# Nanobody design against a KTSC domain-containing protein

The target was a KTSC domain-containing protein from a Gammaproteobacteria bacterium.

Target sequence: MTIEWTDVDSSNLAAIGYDEEDNSLFVRFNSGQEYVYYDVPVDIFEAFKDAESKGKYLNEHIKGAYGYAKR

Starting nanobody, numbered sequentially along the chain: QVQLQESGGGLVQAGGSLRLSCAASGSTSNINQMGWYRQAPGKEREFVAGITRGLRANYADSVKGRFTISRDNAKNTVYLQMNSLKPEDTAVYYCAVDLLYYSDYPDYADEPYFYWGQGTQVTVSS

Folding the sequences together gives this model.
């Protein structure tokens, strides 16, 4: 498992991470809670990482689109 | 608010099977993912399986090939068929659901909000 975490400056996101081996997107909220989103293509992660508003990107492109688990 | 009613737990010998059910009631129109988590004594809760409204399933590595999750959207009910059970599967199994909703704050990431069942004990004897 190779997770590359990136700290983010967002209203309620603390960090995002990605595991290239199984296409898992990890999201840590300012609450301290972490979630893993499954089967997220790497180009979605790269766009998420580069988004002007990561909160808006998550809401529009990731939430509801992928299965996930609370870590 | 969402209420969850779990059933199907019990005692079974290793190699056996059990089927868990969880019915959701209350404000169910926005239920997104339904799933199962488990917690053995002295251990952290862990993900077992989840299934989206579109019936896409995900599994923990430790249960792949042995457990099957399914969902009846008309009944807001999720099932977990557990086959080839091992003593390490012994745990309290919790049903979990989350709601899909959108805030009015476009830059504010919507964190999943989970509702949890009361848990049902699964005990696998060797």
């Amino acid at each position: 498992m190779t997770i590359e975490w990136t700290d983010v400056d967002s209203s309620n996101l603390a960090a995002i991470g990605y595991d290239e081996e199984d296409n898992s997107l990890f999201v840590r909220f300012n609450s301290g809670q972490e979630y893993v989103y499954y089967d997220v293509p790497v180009d979605i992660f790269e766009a998420f990482k580069d988004a002007e508003s990561k909160g808006k990107y998550l809401n529009e492109h990731i939430k509801g689109a992928y299965g996930y688990a609370k870590r | 608010q969402v209420q969850l009613q779990e059933s199907g737990g019990g005692l079974v010998q290793a190699g056996g099977s059990l089927r868990l059910s969880c019915a959701a009631s209350g404000s169910t129109s926005n239920i997104n993912q339904m799933g199962w988590y488990r917690q053995a004594p002295g251990k952290e809760r862990e993900f077992v399986a989840g299934i989206t409204r579109g019936l896409r399933a995900n599994y923990a590595d430790s249960v792949k090939g042995r457990f099957t999750i399914s969902r009846d959207n008309a009944k807001n009910t999720v099932y977990l068929q557990m086959n080839s059970l091992k003593p390490e599967d012994t745990a309290v199994y919790y049903c979990a659901v989350d709601l899909l909703y959108y805030s009015d704050y476009p830059d504010y990431a919507d964190e999943p909000y989970f509702y949890w069942g009361q848990g049902t004990q699964v005990t696998v004897s060797s």

Every structure and outcome here came from computational prediction, and none was measured in an assay.

## CDR3 and its flanking contacts

Trial 1 changed the binder's CDR3 leucine 100 to phenylalanine and phenylalanine 114 to glutamine. Leu100 had rested on target Lys63 and Gly64, and Phe114 on target Tyr35, Tyr68 and Lys70. The pair was disfavored by the calculation, leaving the starting design as the baseline. Phe100 kept the same partners, while Gln114 only grazed Lys70. A polar amide may suit that aromatic patch poorly, though either substitution could have been responsible.

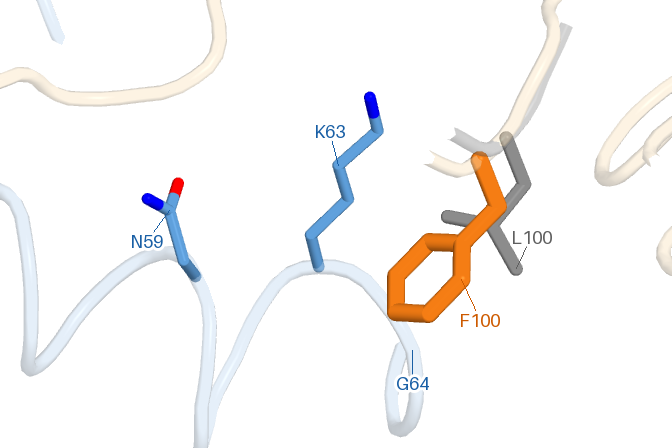
Leucine 100 to phenylalanine near target Asn59, Lys63 and Gly64, with the old side chain gray, the new one orange and target residues blue. Only one of the repeated predictions is pictured each time, with dashes for its possible hydrogen bonds; the text goes by what most predictions agree on, which may be fewer bonds.

Trial 2 combined glutamine 33 to asparagine in CDR1 with proline 112 to arginine in CDR3. Gln33 had hydrogen-bonded to the backbone of target Tyr68, and Pro112 had nestled against target Phe29, Tyr35 and Tyr68. Predicted binding was greatly reduced, and the model could not place the binder reliably. The shorter amide may have fallen short, or arginine's charge may have been unwelcome among the rings.

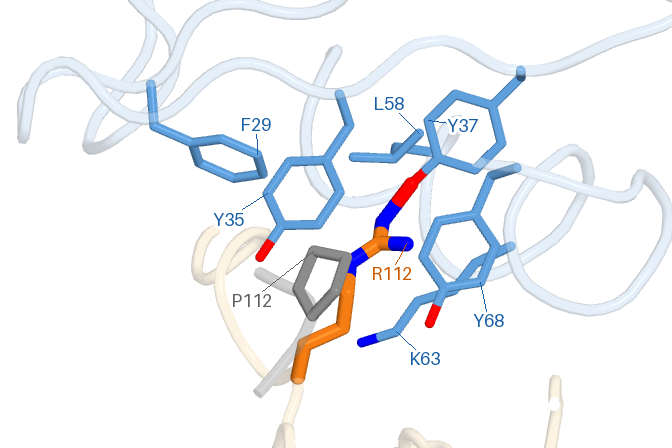
Proline 112 to arginine, with target Phe29, Tyr35, Lys63 and Tyr68.

In trial 3, asparagine 58 to valine altered a CDR2 residue lying against target Tyr38. Predicted binding was essentially unchanged, and the baseline stayed. Valine kept that contact and added target Gly67, suggesting that the amide was dispensable.

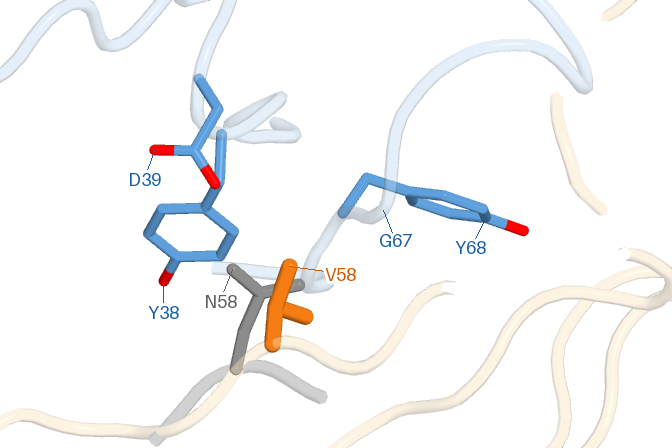
Asparagine 58 to valine, with target Tyr38, Asp39 and Gly67.

## CDR3 along the target's loops and aromatic patch

Trial 4 changed tyrosine 108 to leucine. The ring had leaned on target Asn12, while its backbone bonded to target Asn59. This variant came out ahead in the prediction and became the baseline. Leucine preserved both interactions and also touched target Ser11, although some backbone hydrogen bonds elsewhere disappeared. A smaller side chain probably fitted more easily beside this loop.

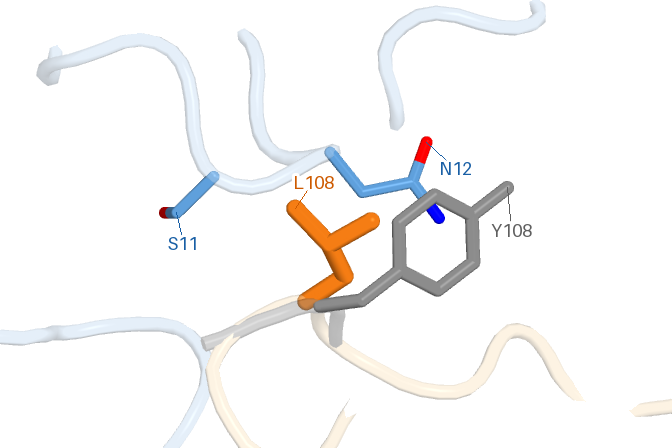
Tyrosine 108 to leucine, with target Ser11 and Asn12.

Trial 5 tested proline 112 to tyrosine, at the contact with target Phe29, Tyr35 and Tyr68. It was predicted to destabilize the complex severely. Tyr112 met both target tyrosines and Lys63 but missed Phe29, and binder Leu100 and Tyr101 lost their hold on Lys63. The large ring likely crowded a space that suited compact proline.

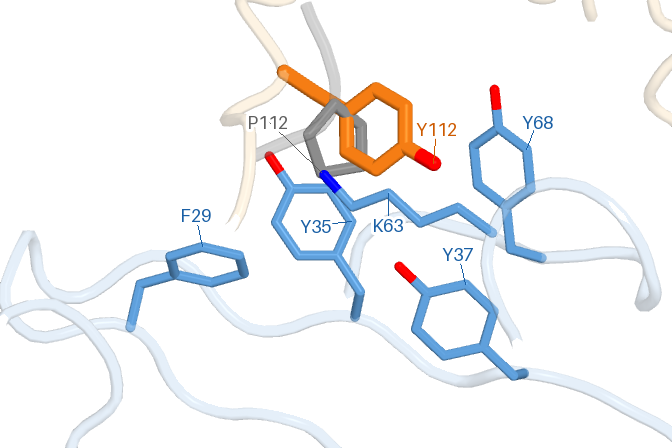
Proline 112 to tyrosine, with target Phe29, Tyr35, Lys63 and Tyr68.

Trial 6 paired tyrosine 105 to histidine with glutamate 111 to tryptophan. Tyr105 had merely brushed target Asn59, whereas Glu111 had lain against target Phe29 and Tyr35 and hydrogen-bonded to Ser31 and Tyr35. The variant fell far behind in the prediction, with no dependable binding geometry. Tryptophan was the likelier cause, since its bulky ring cannot accept hydrogen bonds as a carboxylate does.

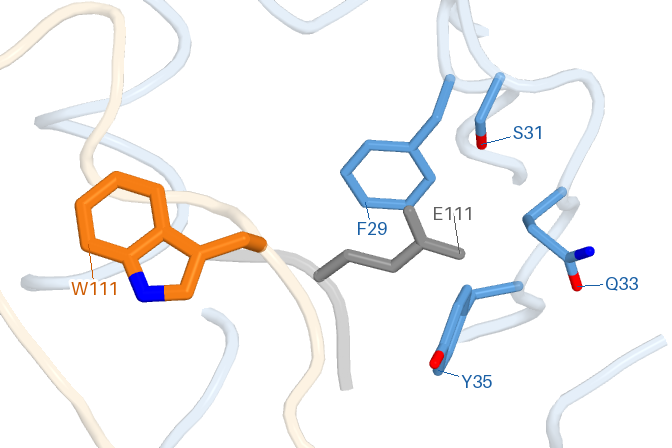
Glutamate 111 to tryptophan, with target Phe29, Ser31, Gln33 and Tyr35.

Trial 7 made asparagine 58 to isoleucine, beside target Tyr38, and alanine 109 to threonine. Ala109 had touched target Leu13, with backbone hydrogen bonds to target Ser11 and Asn12. Predicted binding was reduced. Ile58 reached Tyr38 and Gly67, as valine had, but Thr109 left its site and only skimmed target Lys63. Its branched side chain may not have fitted where alanine's methyl did.

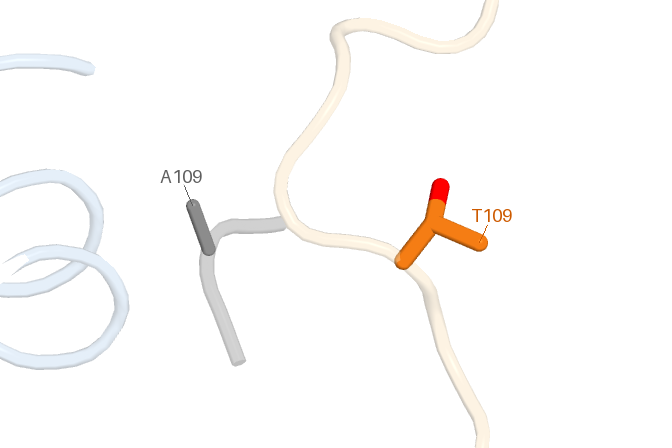
Alanine 109 to threonine, with the old binder laid onto the new pose and no target residue near enough to draw.

Trial 8 combined aspartate 98 to tyrosine with alanine 109 to methionine. Asp98 had hydrogen-bonded to target Tyr68, and Ala109 had sat by target Ser11, Asn12 and Leu13. The calculation strongly disfavored the pair and gave no trustworthy placement. Both substitutions added bulk at close contacts, so either could have disrupted the fit.

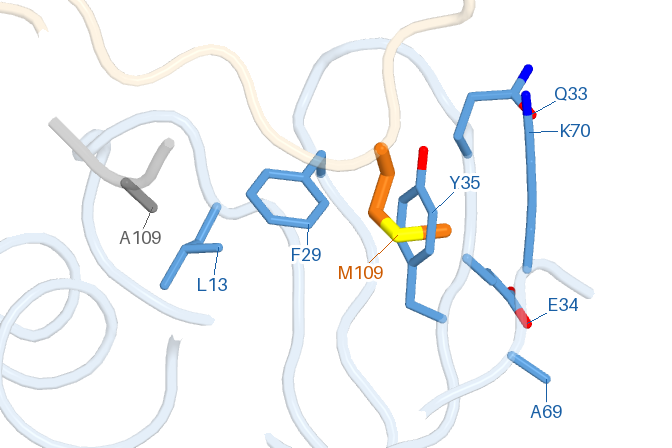
Alanine 109 to methionine, laid onto the earlier design's pose, with target residues including Leu13, Phe29 and Tyr35.

Trial 9 introduced proline 106 to glutamate and phenylalanine 114 to tyrosine. Pro106's backbone had bonded to target Asn59, and Phe114 had covered target Tyr35, Tyr68 and Lys70. Together they were predicted to diminish binding. Tyr114 retained those partners, but Glu106 lost the bond and scarcely reached target Lys56. Removing proline may have loosened the loop, though the added hydroxyl could also have contributed.

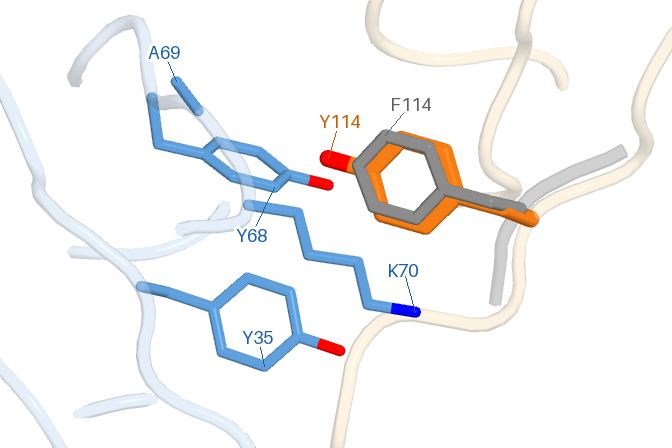
Phenylalanine 114 to tyrosine, with target Tyr35, Tyr68 and Lys70.

In trial 10, proline 112 to methionine again altered the contact with target Phe29, Tyr35 and Tyr68. It came out behind in the prediction, though less so than tyrosine. Methionine lost Phe29 and extended to target Tyr37 and Lys63, while binder Pro106 and Leu108 each gave up an interaction. The longer side chain probably disturbed the loop's seating.

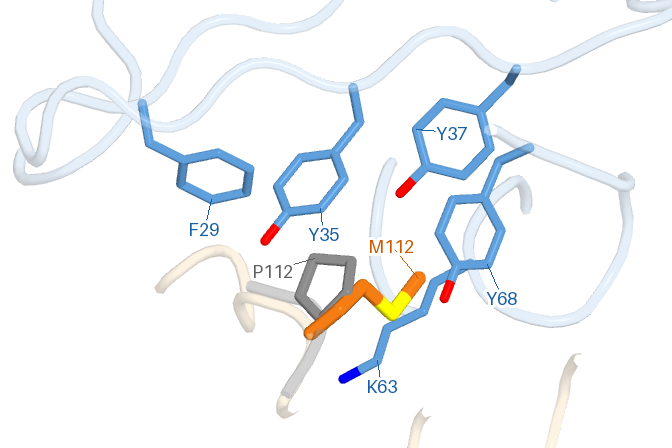
Proline 112 to methionine, with target Phe29, Tyr35, Tyr37 and Tyr68.

Trial 11 joined tyrosine 101 to leucine with proline 112 to leucine. Tyr101 had bonded through its backbone to target Lys63, and Pro112 had occupied the aromatic patch. Predicted binding held about level, and neither substitution was kept. Leu101 preserved the backbone bond. Leu112 touched target Tyr35, Lys63 and Tyr68 but missed Phe29, so losing Phe29 did not by itself explain the earlier penalties. Leucine's shorter reach may have been easier to accommodate, unless Leu101 masked a cost.

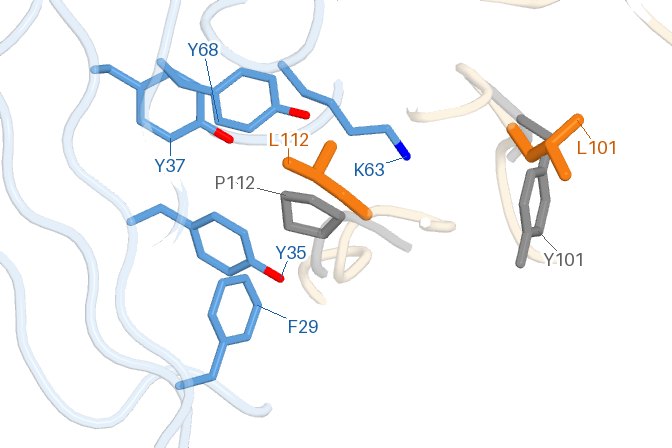
Proline 112 to leucine and tyrosine 101 to leucine, with target Phe29, Tyr35, Lys63 and Tyr68.

## Contacts around target Asn59 and Lys63

Trial 12 combined asparagine 58 to serine, against target Tyr38, with tyrosine 101 to glutamine, at the backbone bond to target Lys63. The pair was predicted to destabilize the complex. Ser58 still met Tyr38, but Gln101 lost the bond and binder Tyr102 slipped off Lys63. A hydrophobic residue at 101 may support this stretch better, though serine's share was unresolved.

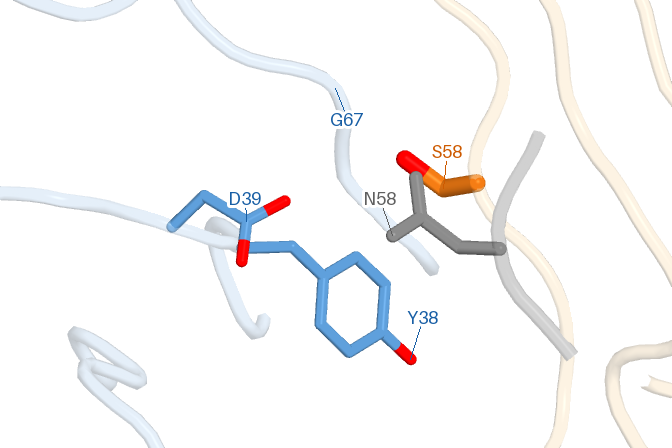
Asparagine 58 to serine, with target Tyr38, Asp39 and Gly67.

Trial 13 made tyrosine 102 to phenylalanine and tyrosine 105 to histidine. The old rings had rested on target Lys63 and brushed target Asn59, respectively. The calculation showed no clear preference, so the baseline stood. Phe102 made only glancing contacts and His105 none that persisted, suggesting both positions were peripheral. This also pointed toward tryptophan as the problem in trial 6.

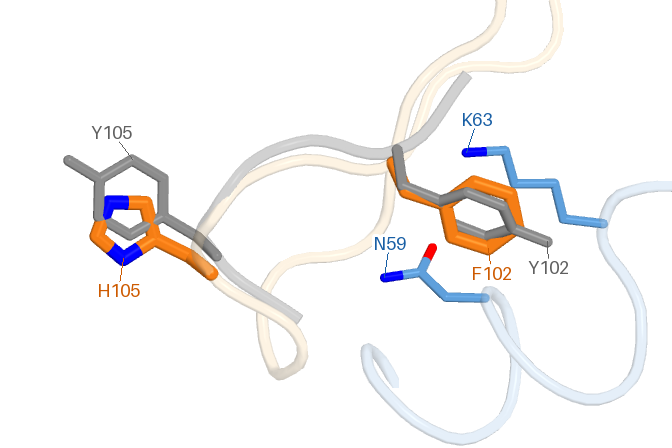
Tyrosine 102 to phenylalanine and tyrosine 105 to histidine, with target Asn59 and Lys63.

Trial 14 paired aspartate 110 to tyrosine with phenylalanine 114 to leucine. Asp110 had formed a salt bridge with target Lys63 and a backbone bond to target Asn59, while Phe114 had spanned target Tyr35, Tyr68 and Lys70. The pair was predicted to boost binding and became the baseline. Tyr110 bonded through its backbone to Asn59 and Lys63, and Leu114 retained only Lys70. The contacts did not readily explain the gain, and neither substitution could be credited alone.

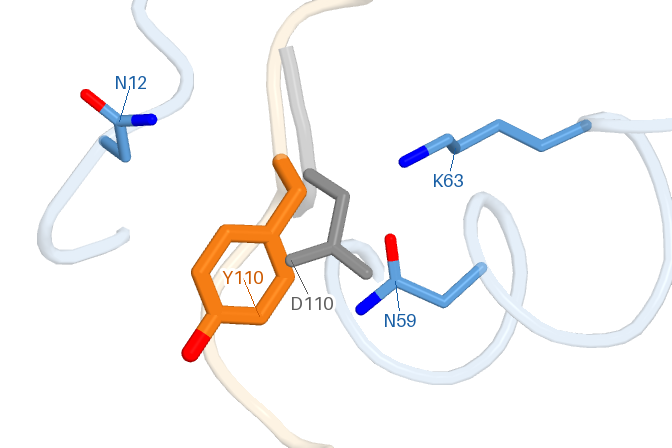
Aspartate 110 to tyrosine, with target Asn12, Asn59 and Lys63.

Trial 15 tried tyrosine 110 to serine, where the backbone had been bonding to target Asn59 and Lys63. Predicted binding was about the same, and tyrosine stayed. Serine kept both bonds and added a side-chain hydrogen bond to Lys63, implying that the backbone mattered more here than the ring.

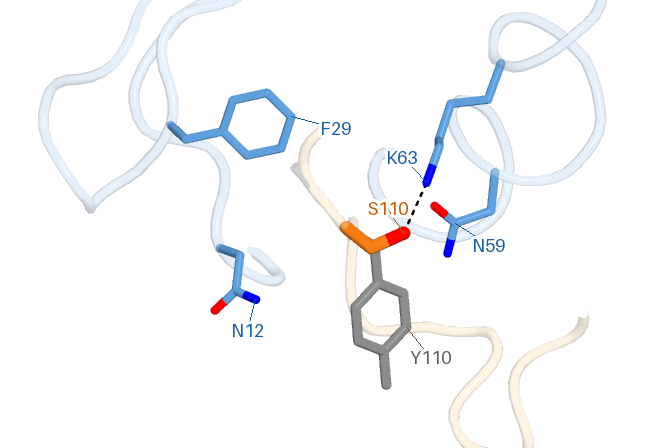
Tyrosine 110 to serine, with target Asn12, Asn59 and Lys63.

## Positions 98 and 102 and the stretch from 108 to 111

Trial 16 combined aspartate 98 to isoleucine with alanine 109 to glycine. Asp98 had hydrogen-bonded to target Tyr68, and Ala109 had engaged target Asn12 and Leu13. Predicted binding dropped sharply, and no credible arrangement of the complex emerged. Isoleucine offered no side-chain hydrogen bond, while glycine removed a methyl and added flexibility; either might have been costly.

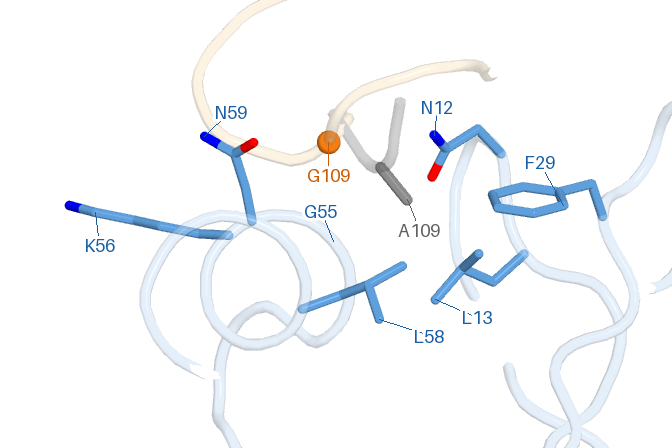
Alanine 109 to glycine, with target residues including Asn12, Leu13, Phe29 and Leu58.

Trial 17 introduced leucine 108 to methionine and tyrosine 110 to phenylalanine. Leu108 had touched target Ser11 and Asn12, both backbones had bonded to target Asn59, and Tyr110's also to Lys63. The variant roughly tied with the baseline in the prediction and was not adopted. Met108 lost Asn12 and Phe110 lost the Asn59 bond, suggesting some latitude at both positions.

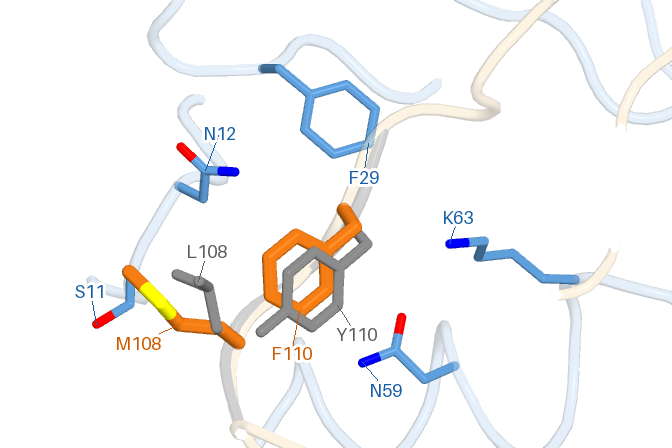
Leucine 108 to methionine and tyrosine 110 to phenylalanine, with target Ser11, Asn12, Asn59 and Lys63.

Trial 18 made tyrosine 102 to glutamate and leucine 108 to alanine. Tyr102 by then had no persistent contact, while Leu108 lay against target Ser11 and Asn12. The calculation favored the pair, which became the baseline. Ala108 kept only its backbone bond to target Asn59, binder Ala109 reached target Leu58, and binder Tyr101 regained its bond to target Lys63. Less bulk may have let the loop settle, or Glu102, though hardly touching Lys63, may have attracted its positive charge.

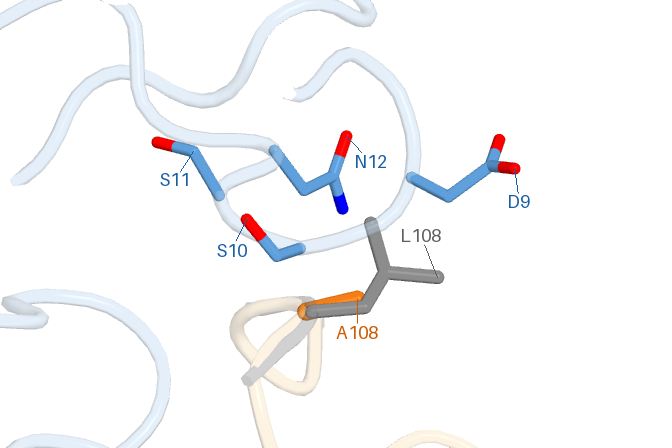
Leucine 108 to alanine, with target Asp9, Ser10, Ser11 and Asn12.

Trial 19 changed glutamate 111 to leucine. Glu111 had lain against target Phe29 and Tyr35 and hydrogen-bonded to Ser31 and Tyr35. The substitution was predicted to diminish binding greatly. Leucine kept only Phe29, and binder Ala109 lost its backbone bond to target Ser11. Consistent with the tryptophan variant, the carboxylate's bonds to the target hydroxyls probably anchored the loop.

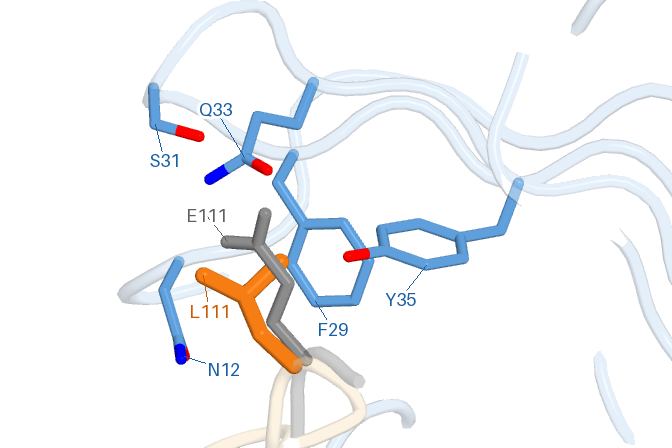
Glutamate 111 to leucine, with target Phe29, Ser31 and Tyr35.

## The overall interface

The best design came from trial 18 and differed from the start by tyrosine 102 to glutamate, tyrosine 108 to alanine, aspartate 110 to tyrosine and phenylalanine 114 to leucine. Its predicted binding was greatly improved, and its interface was modelled with confidence.

Final sequence: QVQLQESGGGLVQAGGSLRLSCAASGSTSNINQMGWYRQAPGKEREFVAGITRGLRANYADSVKGRFTISRDNAKNTVYLQMNSLKPEDTAVYYCAVDLLYESDYPDAAYEPYLYWGQGTQVTVSS

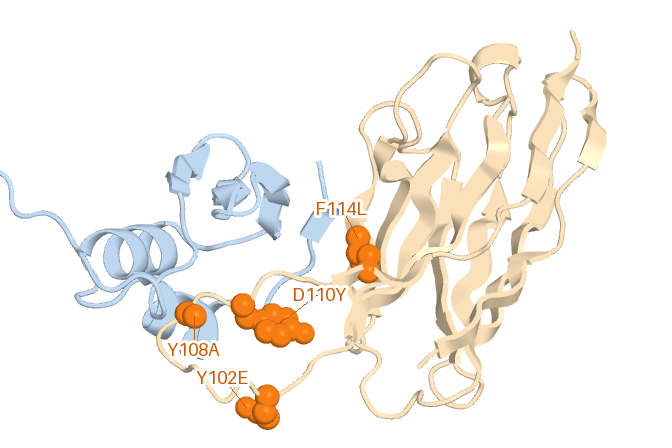
The whole final complex, with the target pale blue, the binder pale orange and side chains that differ from the start as orange spheres.

Above all, the predictions favored Glu111 bonding to target Ser31 and Tyr35, with compact Pro112 against the aromatic patch. Leucine at 111 and tyrosine or methionine at 112 were costly even alone. Ala109, against target Leu13, Phe29 and Leu58, and Asp98 and Gln33, at target Tyr68, also appeared worth preserving, although they were only ever changed in pairs. Framework Tyr37 and Phe47 supported the interface at target Lys70 and Tyr38 but went untested.

Along target Asn59 and Lys63, the calculation seemed to reward backbone hydrogen bonds, and the salt bridge from binder position 110 was dispensable. It favored something smaller than tyrosine at 108, accepted tyrosine, phenylalanine or serine at 110, and accommodated glutamate at 102 and leucine at 114. The predictions thus pointed to a closely seated CDR3 that keeps its acidic anchors at 98 and 111 and avoids added bulk at 109 and 112.